Client: What is the target, and what does the binder hold on to?

Consultant: It is a 5'-deoxynucleotidase from Candidatus Woesearchaeota, and the sequence below may be only one domain of it. Enzymes of this family remove the phosphate from deoxynucleoside monophosphates.

Client: Here is the target's sequence: MKMNINEEMRNLHQLFLLKEVDRRGLVKNRPESSAEHTWSCMILAQYFLPKVSQFLDEKKVMRMLLYHDVIEIEAGDTFVFDDNLTSEQRKKEYSALEKMRKRIPKSLSHDFISIWKEFDENSTPEAKFCQAIDKLDPMIQSAFSKDEWKKNGITEKKLRQKKQHYLEPFPEMKLFFEELIKYAKKNRYF

Client: And here is the starting binder, a minibinder of 93 residues: SLEEVIDKLSKKAKNAKTYEELAKVIEEAIEALEEYARSSGDSEKLEEAVWRLNKVLKERAFKIIKKDPEVRRQFEELLRRKNKLVLKILRKQ

The two are predicted to dock like this:
């Protein structure tokens, strides 16, 4: 069977479209892309993997973070503090999962499905770690990008309601979570 | 210094051939950290040394601890106890 290199390159490019998905957070004067968020999540994972007490499959963690937002190419990014989109966004995510499965190289599609579902189900230690990373990353970005939380109506109470429980299994990361909240209060970002 | 003690424990962990040898390294680290926590010590080099020890312990454990869930749980519990002491020391600073 002969490989079609041009078709493989087009299918790989479907994954690269994550660079075009806009998040509400800013990088200088533009929206952060989901690809940039993914990159900084992987930096945080490299930082925290040696520190947490859990014995995690590090290759799976890195692969899970790499793919965790790929469905946003189809579904768009969801701002975690938008309460009124939860069930509708869920339907969009499962539809996007099926559409992405068909658009990417077949050698990657099974891994993508299974790793995304594991992340979403949030039952394994690796998924819990990746969810915690995913919740902490935007806090670091926002703490050093002025006015984002206040402009979006984010209070300390709402931030803790949405994110704190993800950090509870990881005292090492929760220390950062608490220090970031202290920093935001001192600088009146709430 | 405590950071030198921790670095010596990293060398022991790197050469460990059994889980029992790794567990002993962690227990010795816990004892040293408990003694340090009772004193008013303060060191940035200590933090780097303790996280370096964690990395070595996990890398070696990956090669020694097969898929035994009970041994894996025991290892994680020892690390959790050690990490709790480390965080207690760091919060005093």

Consultant: The site on the target combines helical residues Leu49, Pro50, Lys51, Glu58, Pro171, Glu172 and Leu175 with a loop, Val52 to Phe55. It offers greasy surface at Phe55, Pro171 and Leu175, acidic side chains at Glu58 and Glu172, and backbone that can hydrogen-bond. The binder meets it with its helices 3 and 4. The structures here are computed, and so are the outcomes: any effect on binding I describe is a model's prediction, not a measurement.

Client: The first design changes lysine 58 to glycine and arginine 72 to glutamine. Binder Lys58, in helix 3, hydrogen-bonds to the backbone of target Leu49 and Val52. Binder Arg72, in helix 4, packs against target Phe55 and hydrogen-bonds to its backbone. Tell me plainly whether this pair helps or harms predicted binding.

Consultant: Harms it, by a large margin, so the starting design remains the running best. The model no longer places the binder reliably, which leaves no new contacts to read. A likely reason is that glycine has no side chain to replace lysine's hydrogen bonds, though glutamine's loss of charge may contribute too.

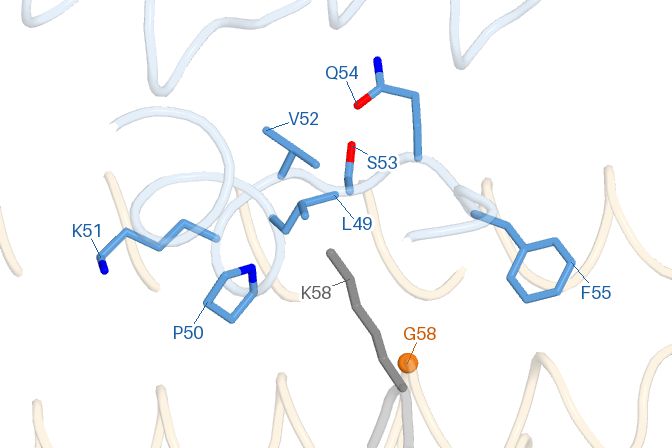
Close-up of lysine 58 to glycine, with the old side chain in gray, the new residue in orange and target residues Leu49 to Phe55 in blue. In every panel, a dashed line is a polar contact in that particular model; only those that persist from model to model count as bonds in the text.

Client: Next, serine 10 to alanine in helix 1, where the serine has no steady target contact, together with arginine 72 to lysine, at the position that holds target Phe55. Does this do anything to predicted binding at all?

Consultant: Yes, it is predicted to strengthen it, and this design becomes the running best. Lys72 still packs on target Phe55, though the hydrogen bond to that residue's backbone is no longer seen. Elsewhere, binder Lys58 now packs on target Pro50, and binder Phe75 on target Phe55. Lysine probably suits position 72 because it stays long and positively charged, but the two edits are not separated.

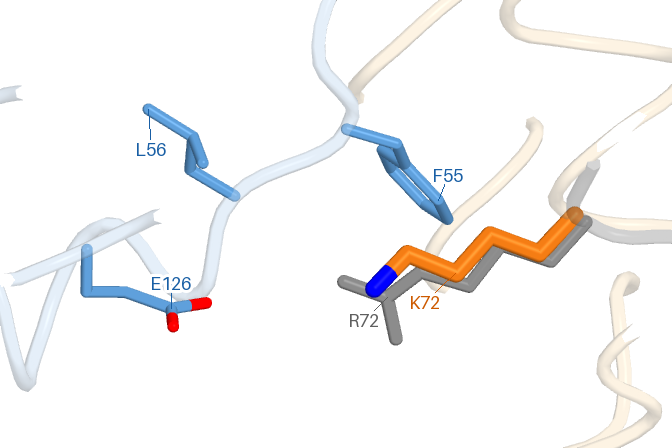
Close-up of arginine 72 to lysine, with target residues Phe55, Leu56 and Glu126.

Client: Could I trouble you to assess tryptophan 51 to phenylalanine with phenylalanine 75 to leucine? Binder Trp51, in helix 3, packs on target Lys51, and binder Phe75, in helix 4, packs on target Phe55. Is the result a better or a worse binder?

Consultant: A much worse one, by prediction, and it is dropped. Phe51 only grazes target Lys51, and Leu75 hardly reaches target Phe55. Contacts with target Pro50 from binder Asn54 and Lys55 go as well, as does Leu87's packing on target Glu172. Binder Ile65, Lys72 and Leu79 gain contacts with Phe55, evidently not enough to compensate. Both replacements are smaller, which plausibly explains the thinner contact, but the blame cannot be divided.

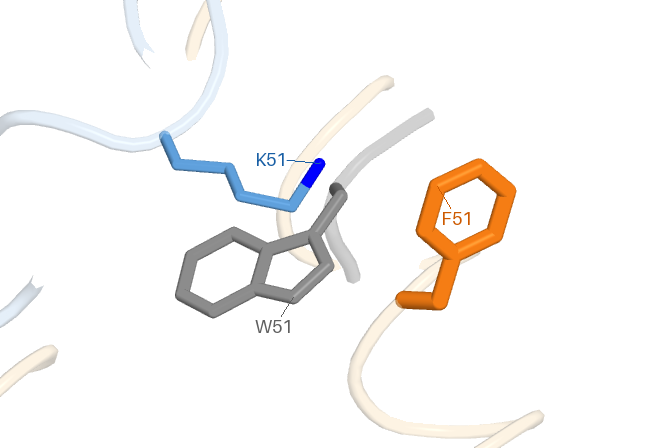
Close-up of tryptophan 51 to phenylalanine, with target residue Lys51.

Client: Now three edits to the running best: asparagine 54 to valine, lysine 72 to arginine and leucine 87 to isoleucine. Binder Asn54, in helix 3, hydrogen-bonds to the backbone of target Pro50 and Lys51. Lys72 packs on target Phe55, and Leu87, in helix 4, on target Pro171 and Glu172. Would you be able to tell me whether this damages the interface?

Consultant: Yes, predicted binding suffers heavily, and the running best stands. No dependable placement comes out, so the new side chains cannot be assigned contacts. Valine's side chain cannot hydrogen-bond, which may be part of the problem, but nothing here shows which of the three edits does the damage.

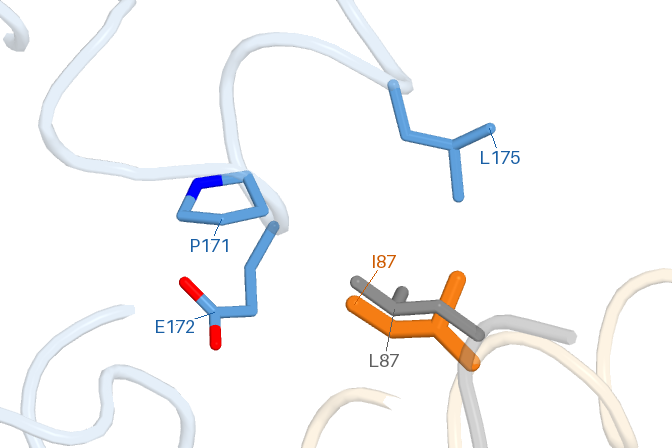
Close-up of leucine 87 to isoleucine, with target residues Pro171, Glu172 and Leu175.

Client: I'm sorry to bother you, but could you say whether lysine 58 to methionine with lysine 72 to leucine is favourable? In the running best, Lys58 hydrogen-bonds to the backbone of target Leu49, Val52 and Gln54 and packs on Pro50 and Phe55, while Lys72 packs on Phe55.

Consultant: Unfavourable, and strongly so in the prediction; neither edit is kept. The binder's position becomes uncertain again. Methionine and leucine are both uncharged and cannot replace a lysine's hydrogen bonds, so the loss of Lys58's backbone contacts is a reasonable suspect. The pair leaves the individual shares unknown.

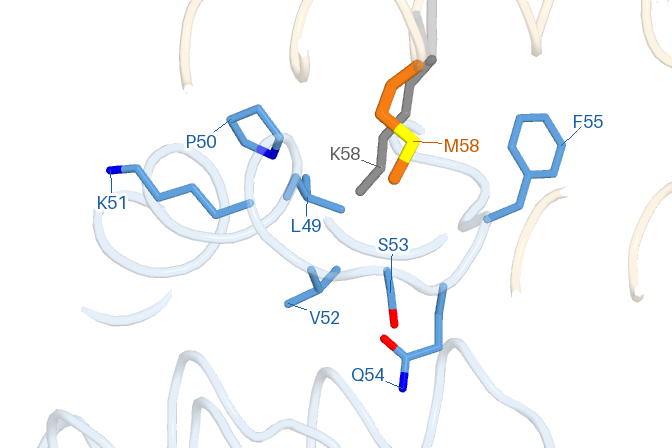
Close-up of lysine 58 to methionine, with target residues Leu49 to Phe55.

Client: What's the predicted binding outcome of leucine 87 to valine alone? Leu87 packs on target Pro171 and Glu172.

Consultant: A reduction, plain rather than large, so leucine stays for now. Val87 packs on target Pro171 and Leu175 instead. Binder Trp51 gains contact with Glu172, Lys84 with Pro171 and Leu90 with Leu175. In exchange, Asn54's hydrogen bond to the backbone of Pro50 disappears, along with the packing of Lys55 and Lys58 on Pro50. The smaller valine may let the binder shift, trading one end of the site for the other.

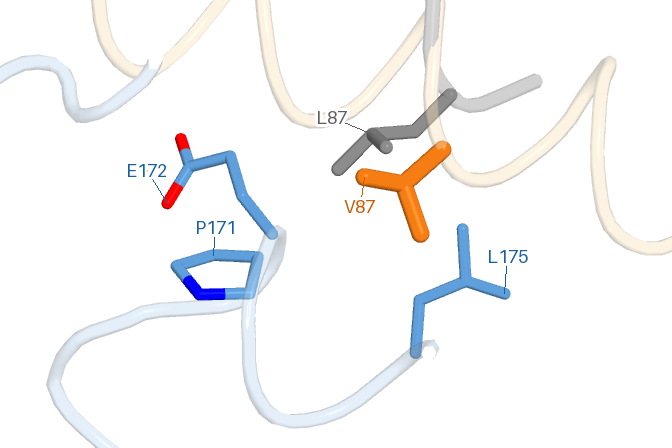
Close-up of leucine 87 to valine, with target residues Pro171, Glu172 and Leu175.

Client: Then lysine 58 to glycine, glutamate 76 to valine and leucine 87 to valine together. Lys58 holds the backbone of target Leu49, Val52 and Gln54. Glu76, in helix 4, packs on target Gln54 and Phe55 and hydrogen-bonds to Phe55's backbone. Leu87 packs on Pro171 and Glu172. Does this help or harm?

Consultant: It harms predicted binding severely, and the running best is unchanged. The model finds no trustworthy arrangement. Glycine and valine both lack a side chain able to make the hydrogen bonds lost at 58 and 76, which probably matters, though the three edits are not disentangled.

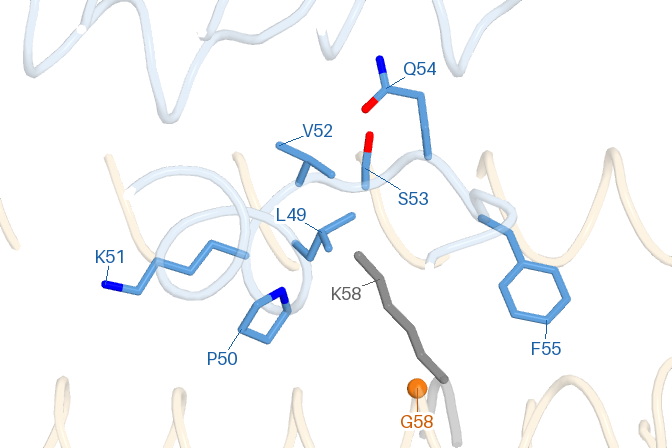
Close-up of lysine 58 to glycine, with the variant laid onto the earlier design's pose and target residues Leu49 to Phe55.

Client: Does leucine 79 to valine with asparagine 83 to leucine do anything to predicted binding? Both sit in helix 4. Leu79 packs on target Ser53, while Asn83 hydrogen-bonds to the backbone of target Lys51 and to Glu172.

Consultant: Yes, it is predicted to weaken it greatly, and the design is set aside. Its placement is too uncertain to give contacts. Leucine at 83 cannot hydrogen-bond through its side chain, so a polar link may be missing there, but the valine at 79 could share the fault.

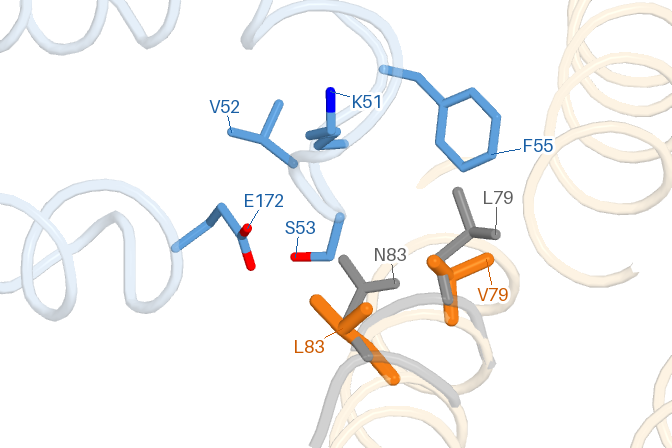
Close-up of asparagine 83 to leucine and leucine 79 to valine, with target residues Lys51, Val52, Ser53, Phe55 and Glu172.

Client: Could you assess tyrosine 36 to phenylalanine, in helix 2? The tyrosine has no steady contact with the target. A better or a worse binder?

Consultant: A better one, by prediction, and Phe36 joins the running best. The new residue does not touch the target either, so the interface contacts do not explain the gain. Phenylalanine is less polar than tyrosine and may suit the binder's own packing, but that is only a guess.

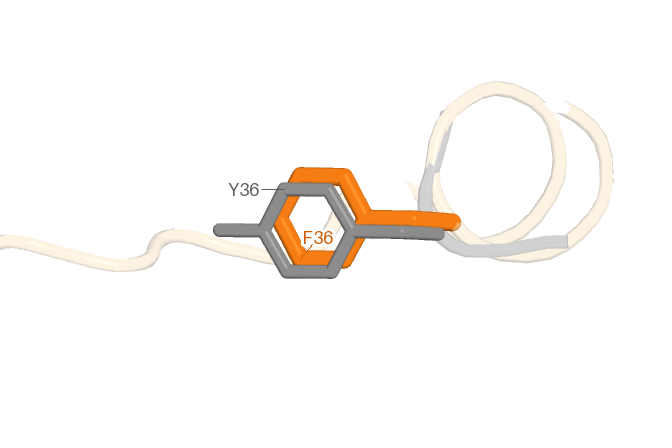
Close-up of tyrosine 36 to phenylalanine, where no target residue is close enough to be drawn.

Client: Would phenylalanine 62 to leucine with arginine 80 to glutamate damage the interface? Phe62, in helix 3, packs on target Phe55. Arg80, in helix 4, comes only marginally near target Ser53.

Consultant: Yes, predicted binding likely suffers, to a plain degree, and both edits are dropped. Leu62 still packs on Phe55, Glu80 remains marginal at Ser53, and binder Arg91 even gains packing on target Leu175. The contacts therefore do not account for the decline.

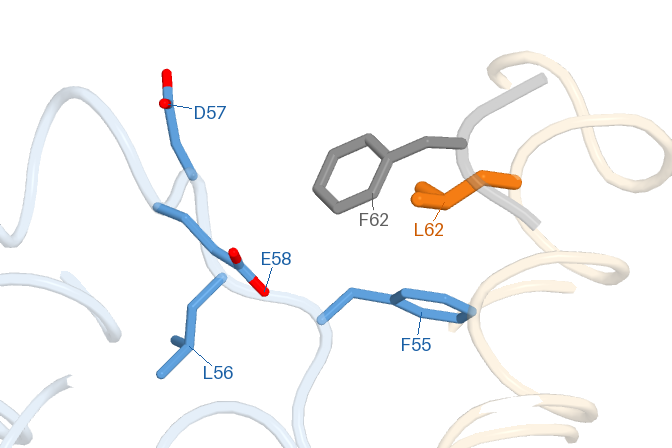
Close-up of phenylalanine 62 to leucine, with target residues Phe55, Leu56, Asp57 and Glu58.

Client: Is it favourable to combine asparagine 54 to valine, phenylalanine 62 to lysine and leucine 87 to valine? Asn54 hydrogen-bonds to the backbone of target Pro50 and Lys51, Phe62 packs on Phe55, and Leu87 packs on Pro171 and Glu172.

Consultant: Favourable, according to the prediction, and all three edits enter the running best. Lys62 packs on target Phe55 and forms a salt bridge with target Glu58. Binder Ile65 and Leu79 also pack on Phe55, and Lys82 hydrogen-bonds to Ser53. The costs are real: Val54 only skims Pro50 and Lys51, Val87 has no steady contact, and Asn83 loses its links to Lys51 and Glu172. The new charge pairing with Glu58 may help outweigh them, but the trio is untested piece by piece.

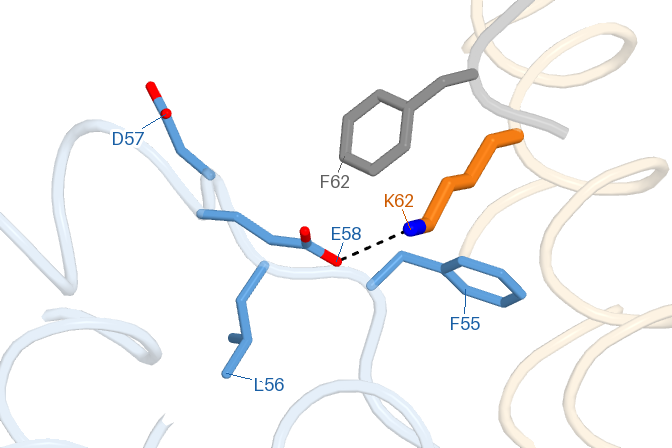
Close-up of phenylalanine 62 to lysine, with target residues Phe55, Leu56, Asp57 and Glu58.

Client: What's the predicted outcome of isoleucine 65 to aspartate with leucine 90 to tyrosine? Ile65, in helix 3, packs on target Phe55, and Leu90, in helix 4, on target Leu175.

Consultant: A large reduction, so neither goes forward. The model loses its grip on where the binder sits. Aspartate puts a negative charge where a greasy side chain met Phe55, a plausible cause, though the bulkier, more polar tyrosine may also be at fault.

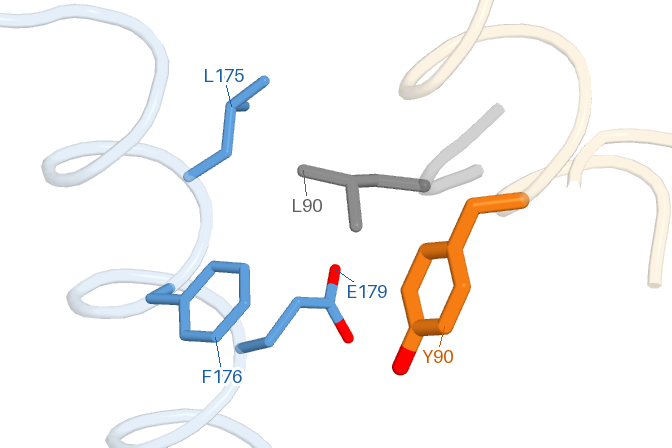
Close-up of leucine 90 to tyrosine, with the variant laid onto the earlier design's pose and target residues Leu175, Phe176 and Glu179.

Client: Tell me plainly about tryptophan 51 to aspartate, lysine 58 to isoleucine and lysine 62 to asparagine. Trp51 packs on target Lys51. Lys58 hydrogen-bonds to the backbone of Leu49, Val52 and Gln54 and packs on Phe55. Lys62 packs on Phe55 and pairs with Glu58. Help or harm?

Consultant: Harm, and a great deal of it, in the prediction; the running best holds its place. No reliable contacts remain to describe. The edits remove an aromatic ring and two positive charges, all in use at the interface, so a combined loss is likely, but this design cannot rank them.

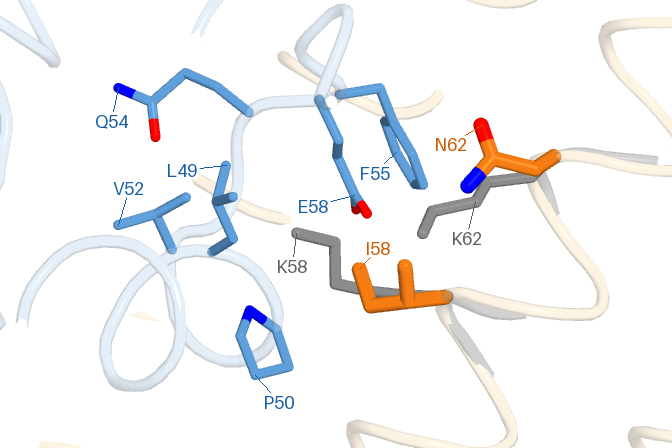
Close-up of lysine 58 to isoleucine and lysine 62 to asparagine, with the variant laid onto the earlier design's pose and target residues Leu49, Pro50, Val52, Gln54, Phe55 and Glu58.

Client: Then take lysine 58 to isoleucine by itself, with the same contacts at stake. Does that do anything to predicted binding?

Consultant: Yes, it weakens it greatly on its own, and lysine is retained. The binder again has no settled position. Because nothing else changes, the predicted loss belongs to this edit. Isoleucine is greasy but cannot hydrogen-bond through its side chain, which probably leaves the target's loop backbone without its partner.

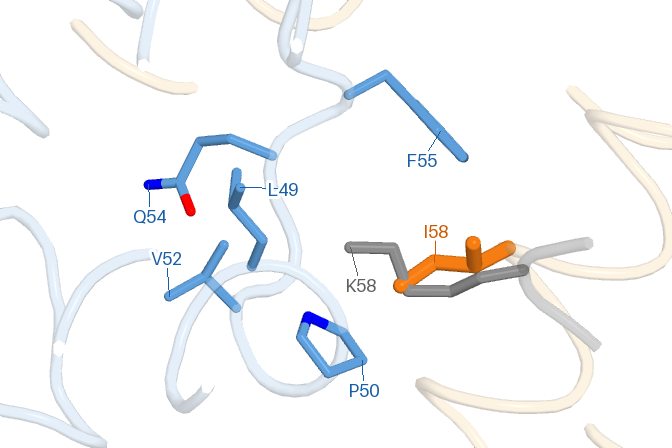
Close-up of lysine 58 to isoleucine, with target residues Leu49, Pro50, Val52, Gln54 and Phe55.

Client: Could you assess lysine 17 to glutamate, in a loop away from the target, with lysine 82 to glutamine in helix 4? Lys82 hydrogen-bonds to the backbone of target Lys51 and to Ser53, and forms a salt bridge with Glu172. Better or worse?

Consultant: Better, by prediction, and both edits are carried forward. Surprisingly, Gln82 makes no steady target contact. Asn83 instead recovers its hydrogen bonds to Lys51's backbone and to Glu172, while losing its packing on Pro171, which Val87 now takes up. Asn83 may simply replace what Lys82 did, but Glu17 touches nothing on the target and its share is unknown.

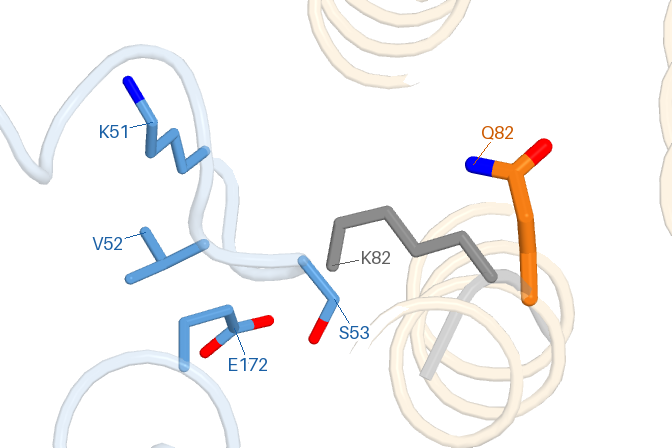
Close-up of lysine 82 to glutamine, with target residues Lys51, Val52, Ser53 and Glu172.

Client: Would glutamate 76 to aspartate damage the interface? Glu76 packs on target Gln54 and Phe55 and hydrogen-bonds to Phe55's backbone.

Consultant: Yes, predicted binding likely suffers badly, and glutamate stays. Asp76 barely meets Phe55. Lys72 loses both its contacts with Phe55, and Lys62 its salt bridge with Glu58; Asn83's new packing on Ser53 is small consolation. The charge is the same, so the shorter side chain is the likely culprit.

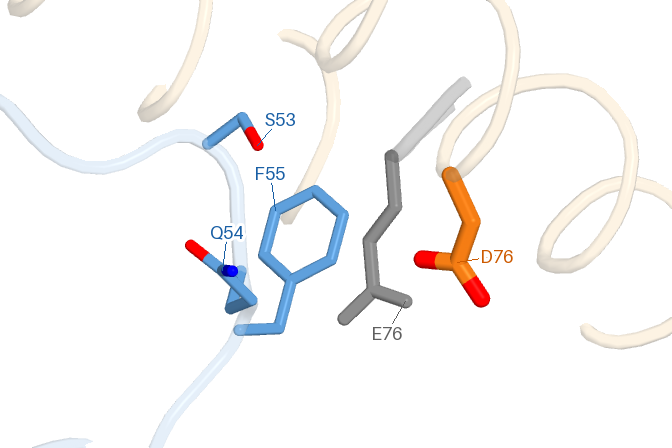
Close-up of glutamate 76 to aspartate, with target residues Ser53, Gln54 and Phe55.

Client: Is alanine 37 to leucine, in helix 2, favourable? The alanine has no steady target contact.

Consultant: Neutral, neither favourable nor harmful in the prediction, so the running best keeps its alanine. Leu37 does not reach the target either, which fits the lack of effect.

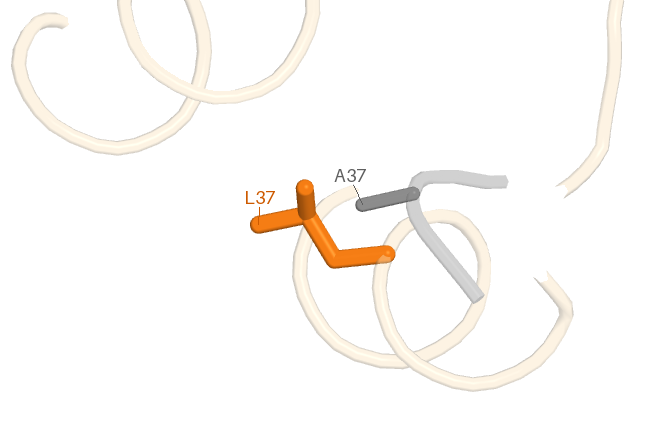
Close-up of alanine 37 to leucine, where no target residue is close enough to be drawn.

Client: And the predicted outcome of glutamate 35 to aspartate with phenylalanine 36 to histidine, both in helix 2 and both without steady target contact?

Consultant: A plain reduction, and neither is adopted. The new residues do not touch the target, and the one gain, binder Lys58 packing on target Val52, does not explain a loss. Histidine is more polar than phenylalanine and may suit the binder's interior less well, but the aspartate is not ruled out.

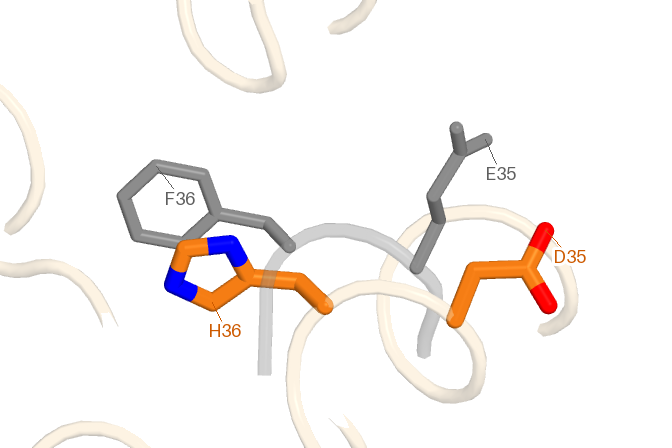
Close-up of glutamate 35 to aspartate and phenylalanine 36 to histidine, where no target residue is close enough to be drawn.

Client: Which design finishes as the overall best?

Consultant: The one that brought in Glu17 and Gln82. It is predicted to be far better than the start, from which it differs by serine 10 to alanine, lysine 17 to glutamate, tyrosine 36 to phenylalanine, asparagine 54 to valine, phenylalanine 62 to lysine, arginine 72 to lysine, lysine 82 to glutamine and leucine 87 to valine. Its sequence is: SLEEVIDKLAKKAKNAETYEELAKVIEEAIEALEEFARSSGDSEKLEEAVWRLVKVLKERAKKIIKKDPEVKRQFEELLRRQNKLVVKILRKQ

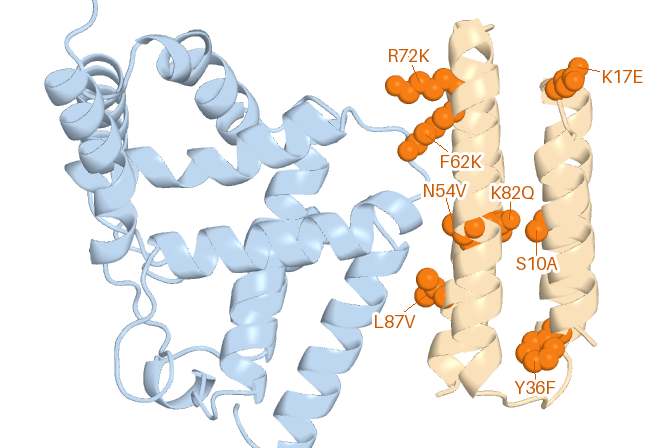
The whole final complex, with the target in pale blue, the binder in pale orange, and the side chains that differ from the start as orange spheres.

Client: So what does this target want from a binder?

Consultant: The predictions favor, above all, a lysine at 58 to hold the backbone of target Leu49, Val52 and Gln54. Isoleucine fails there alone, and glycine and methionine fail in company. They also favor a glutamate at 76, long enough to reach Phe55's backbone; aspartate alone is too costly.

Around target Phe55, they favor greasy side chains at 65, 75 and 79, with Ala61 alongside, and lysines at 62 and 72. Lys62 can also pair with Glu58. The evidence for these positions comes from combined edits, so it is softer. The same caution applies to keeping tryptophan at 51, against Lys51 and Glu172, and asparagine at 83, for Lys51's backbone and Glu172. At the far end, Val87, Leu90 and Arg91 pack on Leu175.

Context matters. Valine at 87 is predicted to hurt alone, yet belongs to the best design, and valine at 54 appears in both a failed and a successful combination. Away from the interface, phenylalanine at 36 is favored over tyrosine, for reasons the contacts do not show. What to avoid is trading the lysine at 58 for a greasy residue, shortening Glu76, and, more tentatively, placing a negative charge against Phe55.